Designing an antibody against a Stenotrophomonas transcriptional regulator

The target, a transcriptional regulator from Stenotrophomonas (possibly one domain of it): MPSQLAQPSTRQRFGNRLQVARKAMGLTQQQLGTRIGLEIDVAATRINRYERGVHDPDSETAQRLAKELGLPLAYLYSDNDILAEAILTFAKLPLESQEEALSLLKSLVNRQPGDKSPE

The starting antibody Fv, with heavy chain (HC) and light chain (LC) each numbered sequentially: VH: EVQLVESGGGLVQPGGSLRLSCAASGFSSDFSQSHWVRQAPGKGLEWVAYIAFFSGSSSYADSVKGRFTISADTSKNTAYLQMNSLRAEDTAVYYCARNIGKEDDDDDGTSTNYLEYWGQGTLVTVSS VL: DIQMTQSPSSLSASVGDRVTITCRASQSILSYLAWYQQKPGKAPKLLIYSASSLQSGVPSRFSGSRSGTDFTLTISSLQPEDFATYYCQQNWGKQRTFGQGTKVEIK

Modelled complex:
Amino acid sequence: MPSQLAQPSTRQRFGNRLQVARKAMGLTQQQLGTRIGLEIDVAATRINRYERGVHDPDSETAQRLAKELGLPLAYLYSDNDILAEAILTFAKLPLESQEEALSLLKSLVNRQPGDKSPE
Amino acid sequence: EVQLVESGGGLVQPGGSLRLSCAASGFSSDFSQSHWVRQAPGKGLEWVAYIAFFSGSSSYADSVKGRFTISADTSKNTAYLQMNSLRAEDTAVYYCARNIGKEDDDDDGTSTNYLEYWGQGTLVTVSS
Amino acid sequence: DIQMTQSPSSLSASVGDRVTITCRASQSILSYLAWYQQKPGKAPKLLIYSASSLQSGVPSRFSGSRSGTDFTLTISSLQPEDFATYYCQQNWGKQRTFGQGTKVEIK
Repeated sequence: MPSQLAQPSTRQRFGNRLQVARKAMGLTQQQLGTRIGLEIDVAATRINRYERGVHDPDSETAQRLAKELGLPLAYLYSDNDILAEAILTFAKLPLESQEEALSLLKSLVNRQPGDKSPE
Repeated sequence: EVQLVESGGGLVQPGGSLRLSCAASGFSSDFSQSHWVRQAPGKGLEWVAYIAFFSGSSSYADSVKGRFTISADTSKNTAYLQMNSLRAEDTAVYYCARNIGKEDDDDDGTSTNYLEYWGQGTLVTVSS
Repeated sequence: DIQMTQSPSSLSASVGDRVTITCRASQSILSYLAWYQQKPGKAPKLLIYSASSLQSGVPSRFSGSRSGTDFTLTISSLQPEDFATYYCQQNWGKQRTFGQGTKVEIK
């Protein structure tokens, strides 16, 4: 639900999530940039531009960022915060728990409006 | 305030296993890393592992890789170190330590990876 | 991995002396280095972060500096409570390696 102010763009949302994850890892922009293969003298500037929403990383760079931060790529691109949190939480689960969680979600999607109760 | 309490140390035979716990209070779990640092009797500090609570991402020293597993339970603000295939050289005091990530800081030239908070340590002895 | 070579391994000094401890990194780590103090039977305590930034509550007689891959911890006027072992630690890499330590003994 948008506020009376403009919602962040796709670039801004990606950048905000990148920054939160980087800070949670205790990394500077320089450290993150060099770990994904950027040269030391441009690393901080390039990461800063991604975080501020000035530029999009290409898909290969976005993949390297996600891998370095230990995150699903989909987390960084999620359009809303509830979905982003669901993606991150789901990715932390072992396979059996992921299957159980997915089954539960499917049952919620299949629930009909009205007075029917699940069995 | 901020407290870190280790537990789980003890005497174990070579080849055995132990699980250490580090319970924390006064931290924001979303923006912290938990580290284990050990010190053999009469020796210096050796970094062992860390885990980032936000992502579950971890890293290990070469000396323990494949034998030790670090994990976290964010609901309990607790980190664990599972130590398998223990050797005499793993005998040490094991400290847990935390850094605190800063959410509102624009200083991109300064690392927040320093270990500001330390527990009291727990002794692990590996001998016959 | 990044090796930290710390020297000297030990030293003896008198109260009031200027004490200097060095660490050398095996590769560039920029200013991503911390200094810790450890007293016998106690956990380490952070003194200096980012090579030269003084941690809150640490006396101003402690200072840190960097020249390339060489890092220096200086105690400008040694006090009796400064008897301890000092460690550097690099924060640049994924592994957070410590130096071997320097034991400072008061004469």

Nothing here rests on measurement: every structure and outcome is a prediction.

Trial 1. Problem: HC E103 in CDR-H3 grazes target K23. LC W92 in CDR-L3 packs against target Q30, Q31, T34 and I40, and its backbone hydrogen-bonds to Q31 and R35. What do HC E103→W and LC W92→Q do together? Solution: The modelled interface holds about level, so neither change is kept. HC W103 lies against target V20, K23 and A24, and HC D107 gains a salt bridge to target R22. LC Q92 retains only the backbone bond to target R35, while LC G93 and K94 lose their links to target R35 and E68. Gains on one chain may offset losses on the other.

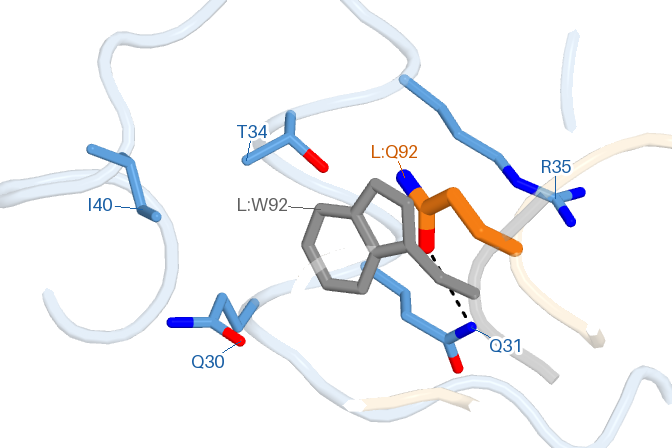
LC W92→Q beside target Q30, Q31, T34, R35 and I40, with the old side chain gray, the new one orange and target residues blue. Dashes in these pictures mark polar contacts in a single prediction; the text follows the consensus of the predictions, so the two can differ.

Trial 2. Problem: HC Y50 in CDR-H2 just reaches target M25. LC Y32 in CDR-L1 hydrogen-bonds to target T28 and Q30 and packs against T28 and Q31. How do HC Y50→R and LC Y32→L fare? Solution: The pair is predicted to impair binding and is dropped. HC R50 stays marginal, and LC L32 keeps the packing without the hydrogen bonds. Leucine has no polar group to offer this polar patch, a likely cost, though the arginine may contribute.

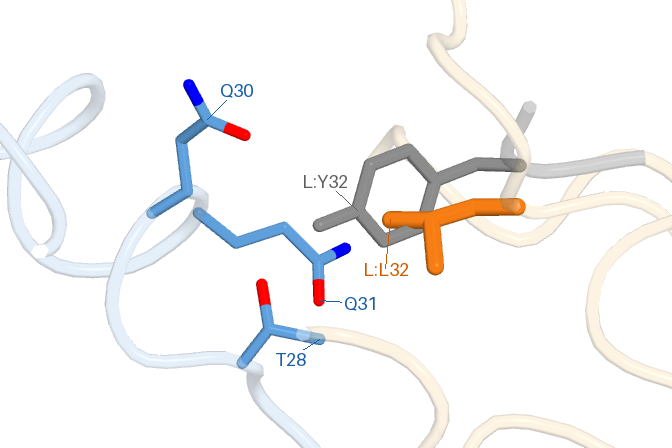
LC Y32→L beside target T28, Q30 and Q31.

Trial 3. Problem: In CDR-H3, HC K102 brushes target K23, and HC D108 brushes target R22, T28 and Q29. What follows from HC K102→S and D108→N? Solution: Predicted binding is much the same, and the working design stands. HC S102 still skims target K23, while HC N108 makes no lasting contact. Neighbouring HC D107 forms a salt bridge with target R22, though it also nears the like-charged E51. Another acid in the loop can apparently take over here.

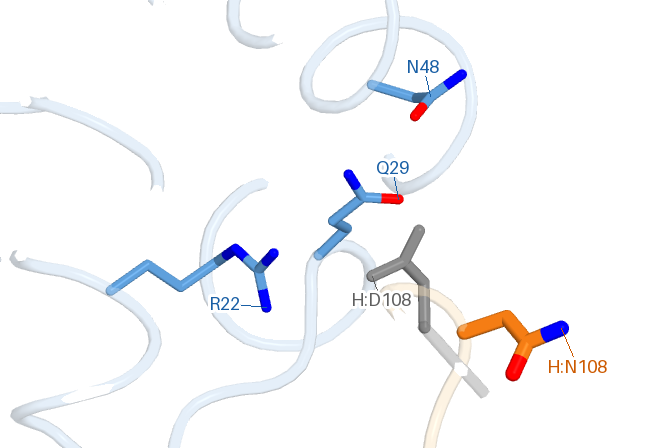
HC D108→N with target R22, Q29 and N48.

Trial 4. Problem: HC D105 hydrogen-bonds through its backbone to target K23, and HC L115, also in CDR-H3, has no stable contact with the target. What is the effect of HC D105→S and L115→M? Solution: The modelled interface improves, and both changes enter the working design. HC S105 keeps the backbone bond, which needs no particular side chain, and HC M115 stays off the target. The contacts do not explain the gain, and neither change can be credited alone.

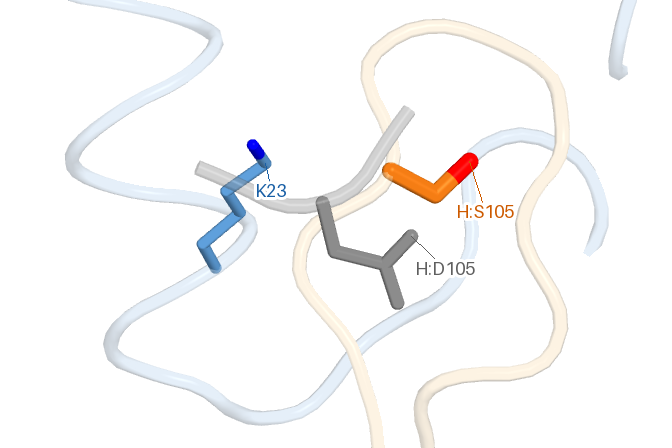
HC D105→S beside target K23.

Trial 5. Problem: HC D107 in CDR-H3 lightly touches target R22, Q29 and N48. LC Y32 bonds to target T28 and Q30 and rests on T28 and Q31. What happens with HC D107→Q and LC Y32→L? Solution: The modelled interface deteriorates sharply, and both are discarded. HC Q107 has no consistent contact, and LC L32 keeps only its packing on target Q31. A second setback with this leucine points to the tyrosine's hydrogen bonds, although losing an acid near target R22 may add to it.

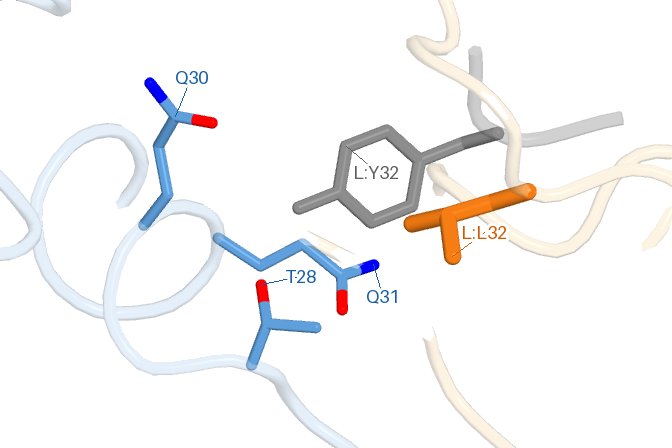
LC Y32→L with target T28, Q30 and Q31.

Trial 6. Problem: In CDR-H3, HC D108 skims target T28 and Q29, and HC G109 skims T28. How does the design respond to HC D108→T and G109→R? Solution: There is no clear shift in predicted binding, so neither is adopted. HC T108 packs against target Q29 and forms a backbone-to-backbone hydrogen bond with it, while HC R109 remains peripheral. Elsewhere, HC F54 loses contact with target Y75, which may cancel the gain.

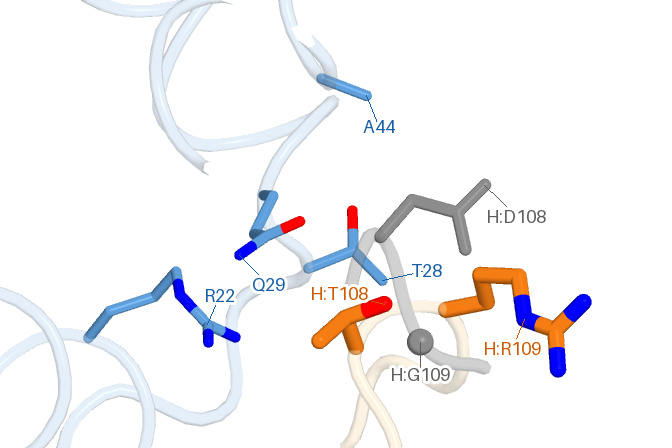
HC D108→T and G109→R with target R22, T28, Q29 and A44.

Trial 7. Problem: HC F54 in CDR-H2 nestles among target V20, A21, A24, Y75 and L88, and its backbone bonds to K92. LC Y32 packs and hydrogen-bonds around target T28, Q30 and Q31. What comes of HC F54→K and LC Y32→F? Solution: These changes are predicted to impair binding severely and are rejected. The antibody has no reliable placement, so new contacts cannot be read. Lysine would bring a charge into a hydrophobic patch, and phenylalanine lacks tyrosine's hydroxyl. Either could be responsible.

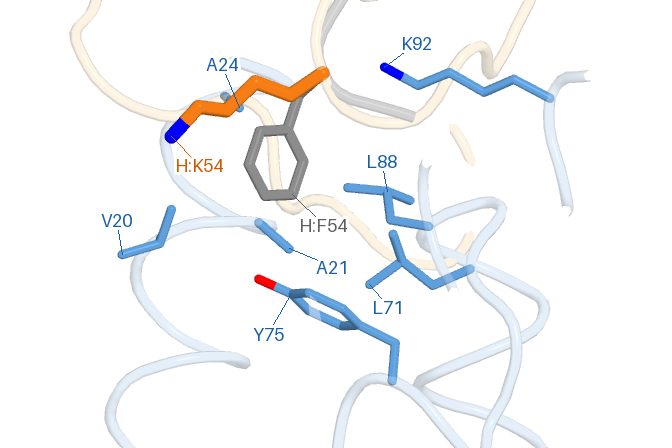
HC F54→K, with the variant laid onto the earlier design's pose, among target V20, A21, A24, L71, Y75, L88 and K92.

Trial 8. Problem: HC F54 occupies that same hydrophobic patch. LC K94 in CDR-L3 lies against target R35 and forms a salt bridge with E68. What do HC F54→G and LC K94→L bring? Solution: The modelled interface deteriorates greatly, and the working design is unchanged. Again the binding pose is uncertain. Glycine would leave the patch uncovered, and leucine cannot pair with an acid. Since trial 1 lost that salt bridge with little net effect, the missing ring is the stronger suspect.

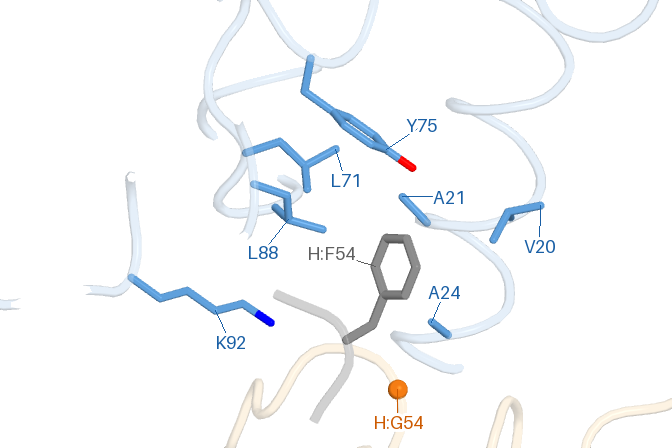
HC F54→G among target V20, A21, A24, L71, Y75, L88 and K92.

Trial 9. Problem: In the working design's CDR-H3, HC E103 makes no persistent contact, and HC G109 grazes target T28. Where do HC E103→L and G109→S lead? Solution: Together they are predicted to improve binding, and both are carried forward. HC L103 packs against target V20 and bonds through its backbone to K23, while HC S109 stays at the fringe. A nonpolar side chain probably suits the valine better than an acid does, as tryptophan's packing in trial 1 also suggests, but the leucine is not tested alone.

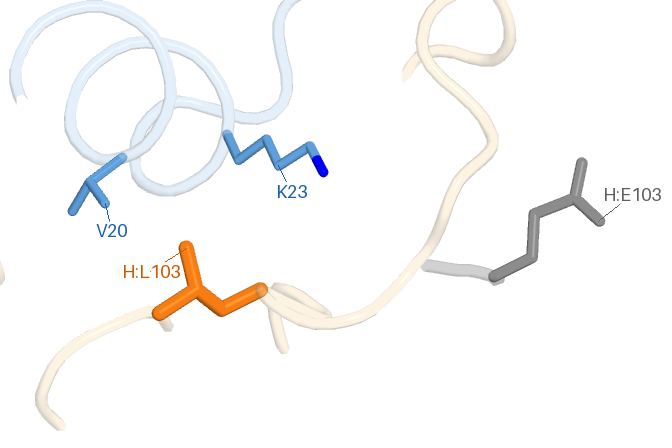
HC E103→L beside target V20 and K23, with the old binder laid onto the new pose.

Trial 10. Problem: In CDR-H3, HC S111 hydrogen-bonds to the backbone of target G26. HC N113 bonds to the backbone of target M25 and G26 and packs against G26. What results from HC S111→N and N113→R? Solution: A large deterioration of the modelled interface rules the pair out. HC N111 only brushes target G26 and L27, HC R113 has no stable contact, and HC L103 loses its bond to target K23. The exposed backbone where this target helix ends seems to need precisely placed polar groups, which longer side chains may overshoot.

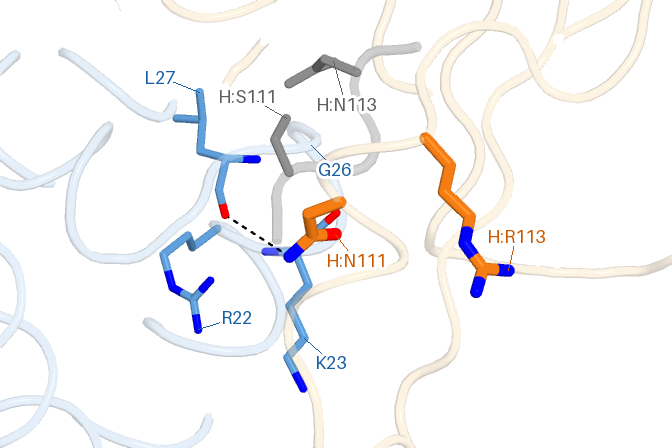
HC S111→N and N113→R with target R22, K23, G26 and L27, the old binder laid onto the new pose.

Trial 11. Problem: HC S57 in CDR-H2 rests on target M25, and LC L30 in CDR-L1 rests on target I40. How do HC S57→A and LC L30→S play out? Solution: The modelled interface is about as good as before, and neither change is retained. HC A57 still packs against target M25, so the hydroxyl appears dispensable. LC S30 gives up target I40 and just reaches Q30, suggesting that the leucine's contact matters little.

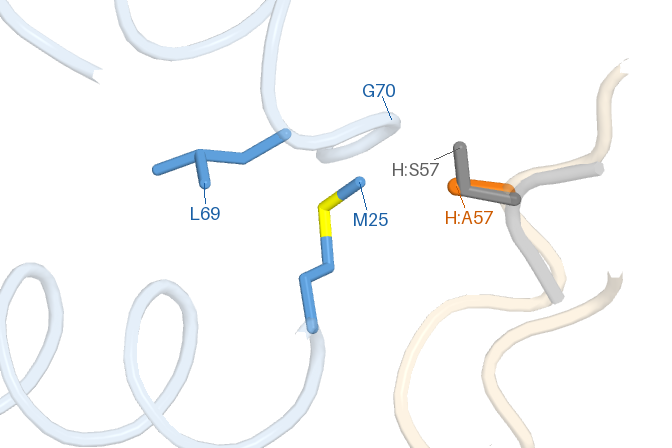
HC S57→A with target M25, L69 and G70.

Trial 12. Problem: In CDR-H1, HC S28 has no regular contact with the target, and HC F31 lightly touches target V20 and A24. What do HC S28→T and F31→Y do? Solution: Predicted binding hardly moves, so the working design stays. HC T28 remains off the target, HC Y31 packs more fully against target V20 and A24, and LC L30 picks up target Q30. The extra packing seems too modest to matter.

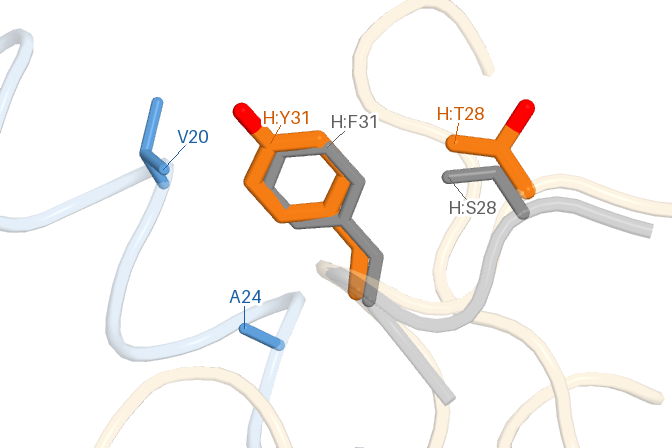
HC S28→T and F31→Y with target V20 and A24.

Trial 13. Problem: HC D30 in CDR-H1 has no lasting contact, and HC F31 skims target V20 and A24. What is the outcome of HC D30→R with F31→Y? Solution: The modelled interface improves, and both join the working design. HC R30 forms a salt bridge with target E85, and HC Y31 packs as in trial 12. Because the tyrosine brought no clear gain there, the likelier cause is the long, positive side chain replacing an acid and reaching the glutamate.

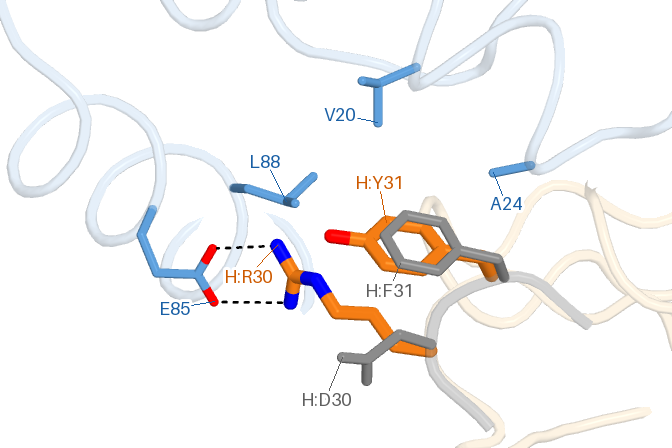
HC D30→R and F31→Y with target V20, A24, E85 and L88.

Trial 14. Problem: HC F54 contacts target V20, A21, A24, L71, Y75 and L88, with a backbone bond to K92. HC G101 in CDR-H3 grazes target K23. What follows from HC F54→I and G101→D? Solution: The pair is predicted to impair binding heavily and is set aside. HC I54 keeps only target A24 and the backbone bond, and HC D101 stays marginal. HC R30, F53 and S57 also lose their holds on target E85, K92 and M25, respectively. Hydrophobicity alone seems insufficient, as branched isoleucine cannot span the patch like a ring, though the aspartate may share the blame.

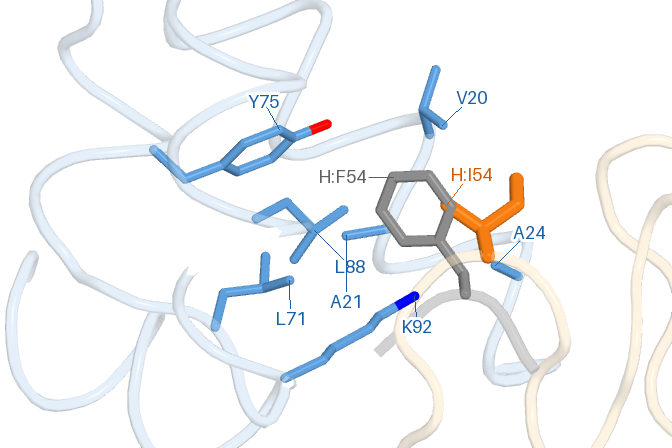
HC F54→I among target V20, A21, A24, L71, Y75, L88 and K92.

Trial 15. Problem: HC Y31 packs against target V20 and A24, and LC Y32 engages target T28, Q30 and Q31 through hydrogen bonds and packing. How do HC Y31→W and LC Y32→S fare? Solution: The modelled interface deteriorates markedly, and neither is kept. HC W31 retains only target V20, and LC S32 scarcely reaches target Q31. HC Q33 loses packing on target A24, and HC Y50 and A52 lose target M25. Serine probably holds its hydroxyl too far away, while bulky tryptophan may disturb its neighbours.

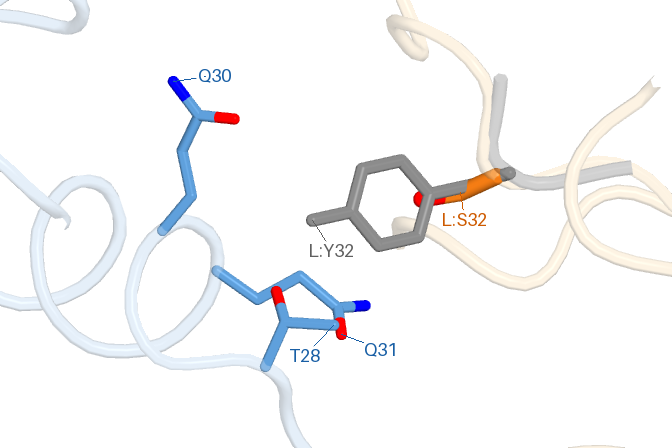
LC Y32→S beside target T28, Q30 and Q31.

The best design overall comes from trial 13 and carries HC D30→R, F31→Y, E103→L, D105→S, G109→S and L115→M. Its modelled interface is confidently placed and improves greatly on the start.

Its sequence is: VH: EVQLVESGGGLVQPGGSLRLSCAASGFSSRYSQSHWVRQAPGKGLEWVAYIAFFSGSSSYADSVKGRFTISADTSKNTAYLQMNSLRAEDTAVYYCARNIGKLDSDDDSTSTNYMEYWGQGTLVTVSS VL: DIQMTQSPSSLSASVGDRVTITCRASQSILSYLAWYQQKPGKAPKLLIYSASSLQSGVPSRFSGSRSGTDFTLTISSLQPEDFATYYCQQNWGKQRTFGQGTKVEIK

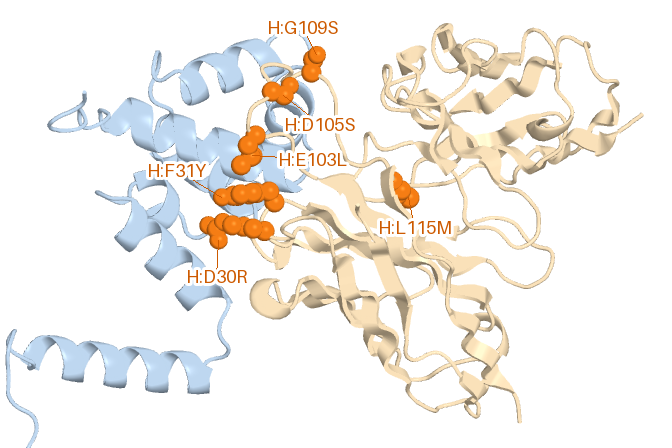
The whole final complex, with the target pale blue, the binder pale orange and side chains that differ from the start as orange spheres.

What does this target want from a binder? The predictions favor phenylalanine at HC 54, covering target V20, A21, A24, L71, Y75 and L88, and tyrosine at LC 32, offering both a ring and a hydroxyl to target T28, Q30 and Q31. They also favor the short polar HC S111 and N113 against the target backbone around M25 and G26. Around this core, the preferred designs have leucine at HC 103 against target V20 and arginine at HC 30 paired with target E85. HC S105 and M115 accompany a predicted gain whose cause is unclear. LC W92 and K94 add packing and a salt bridge, though neither is shown to be essential.

The predictions argue against a charged, tiny or branched side chain at HC 54, against removing the ring or hydroxyl at LC 32, and against lengthening HC 111 and 113. Since all changes come in pairs, these preferences for single positions remain inferences.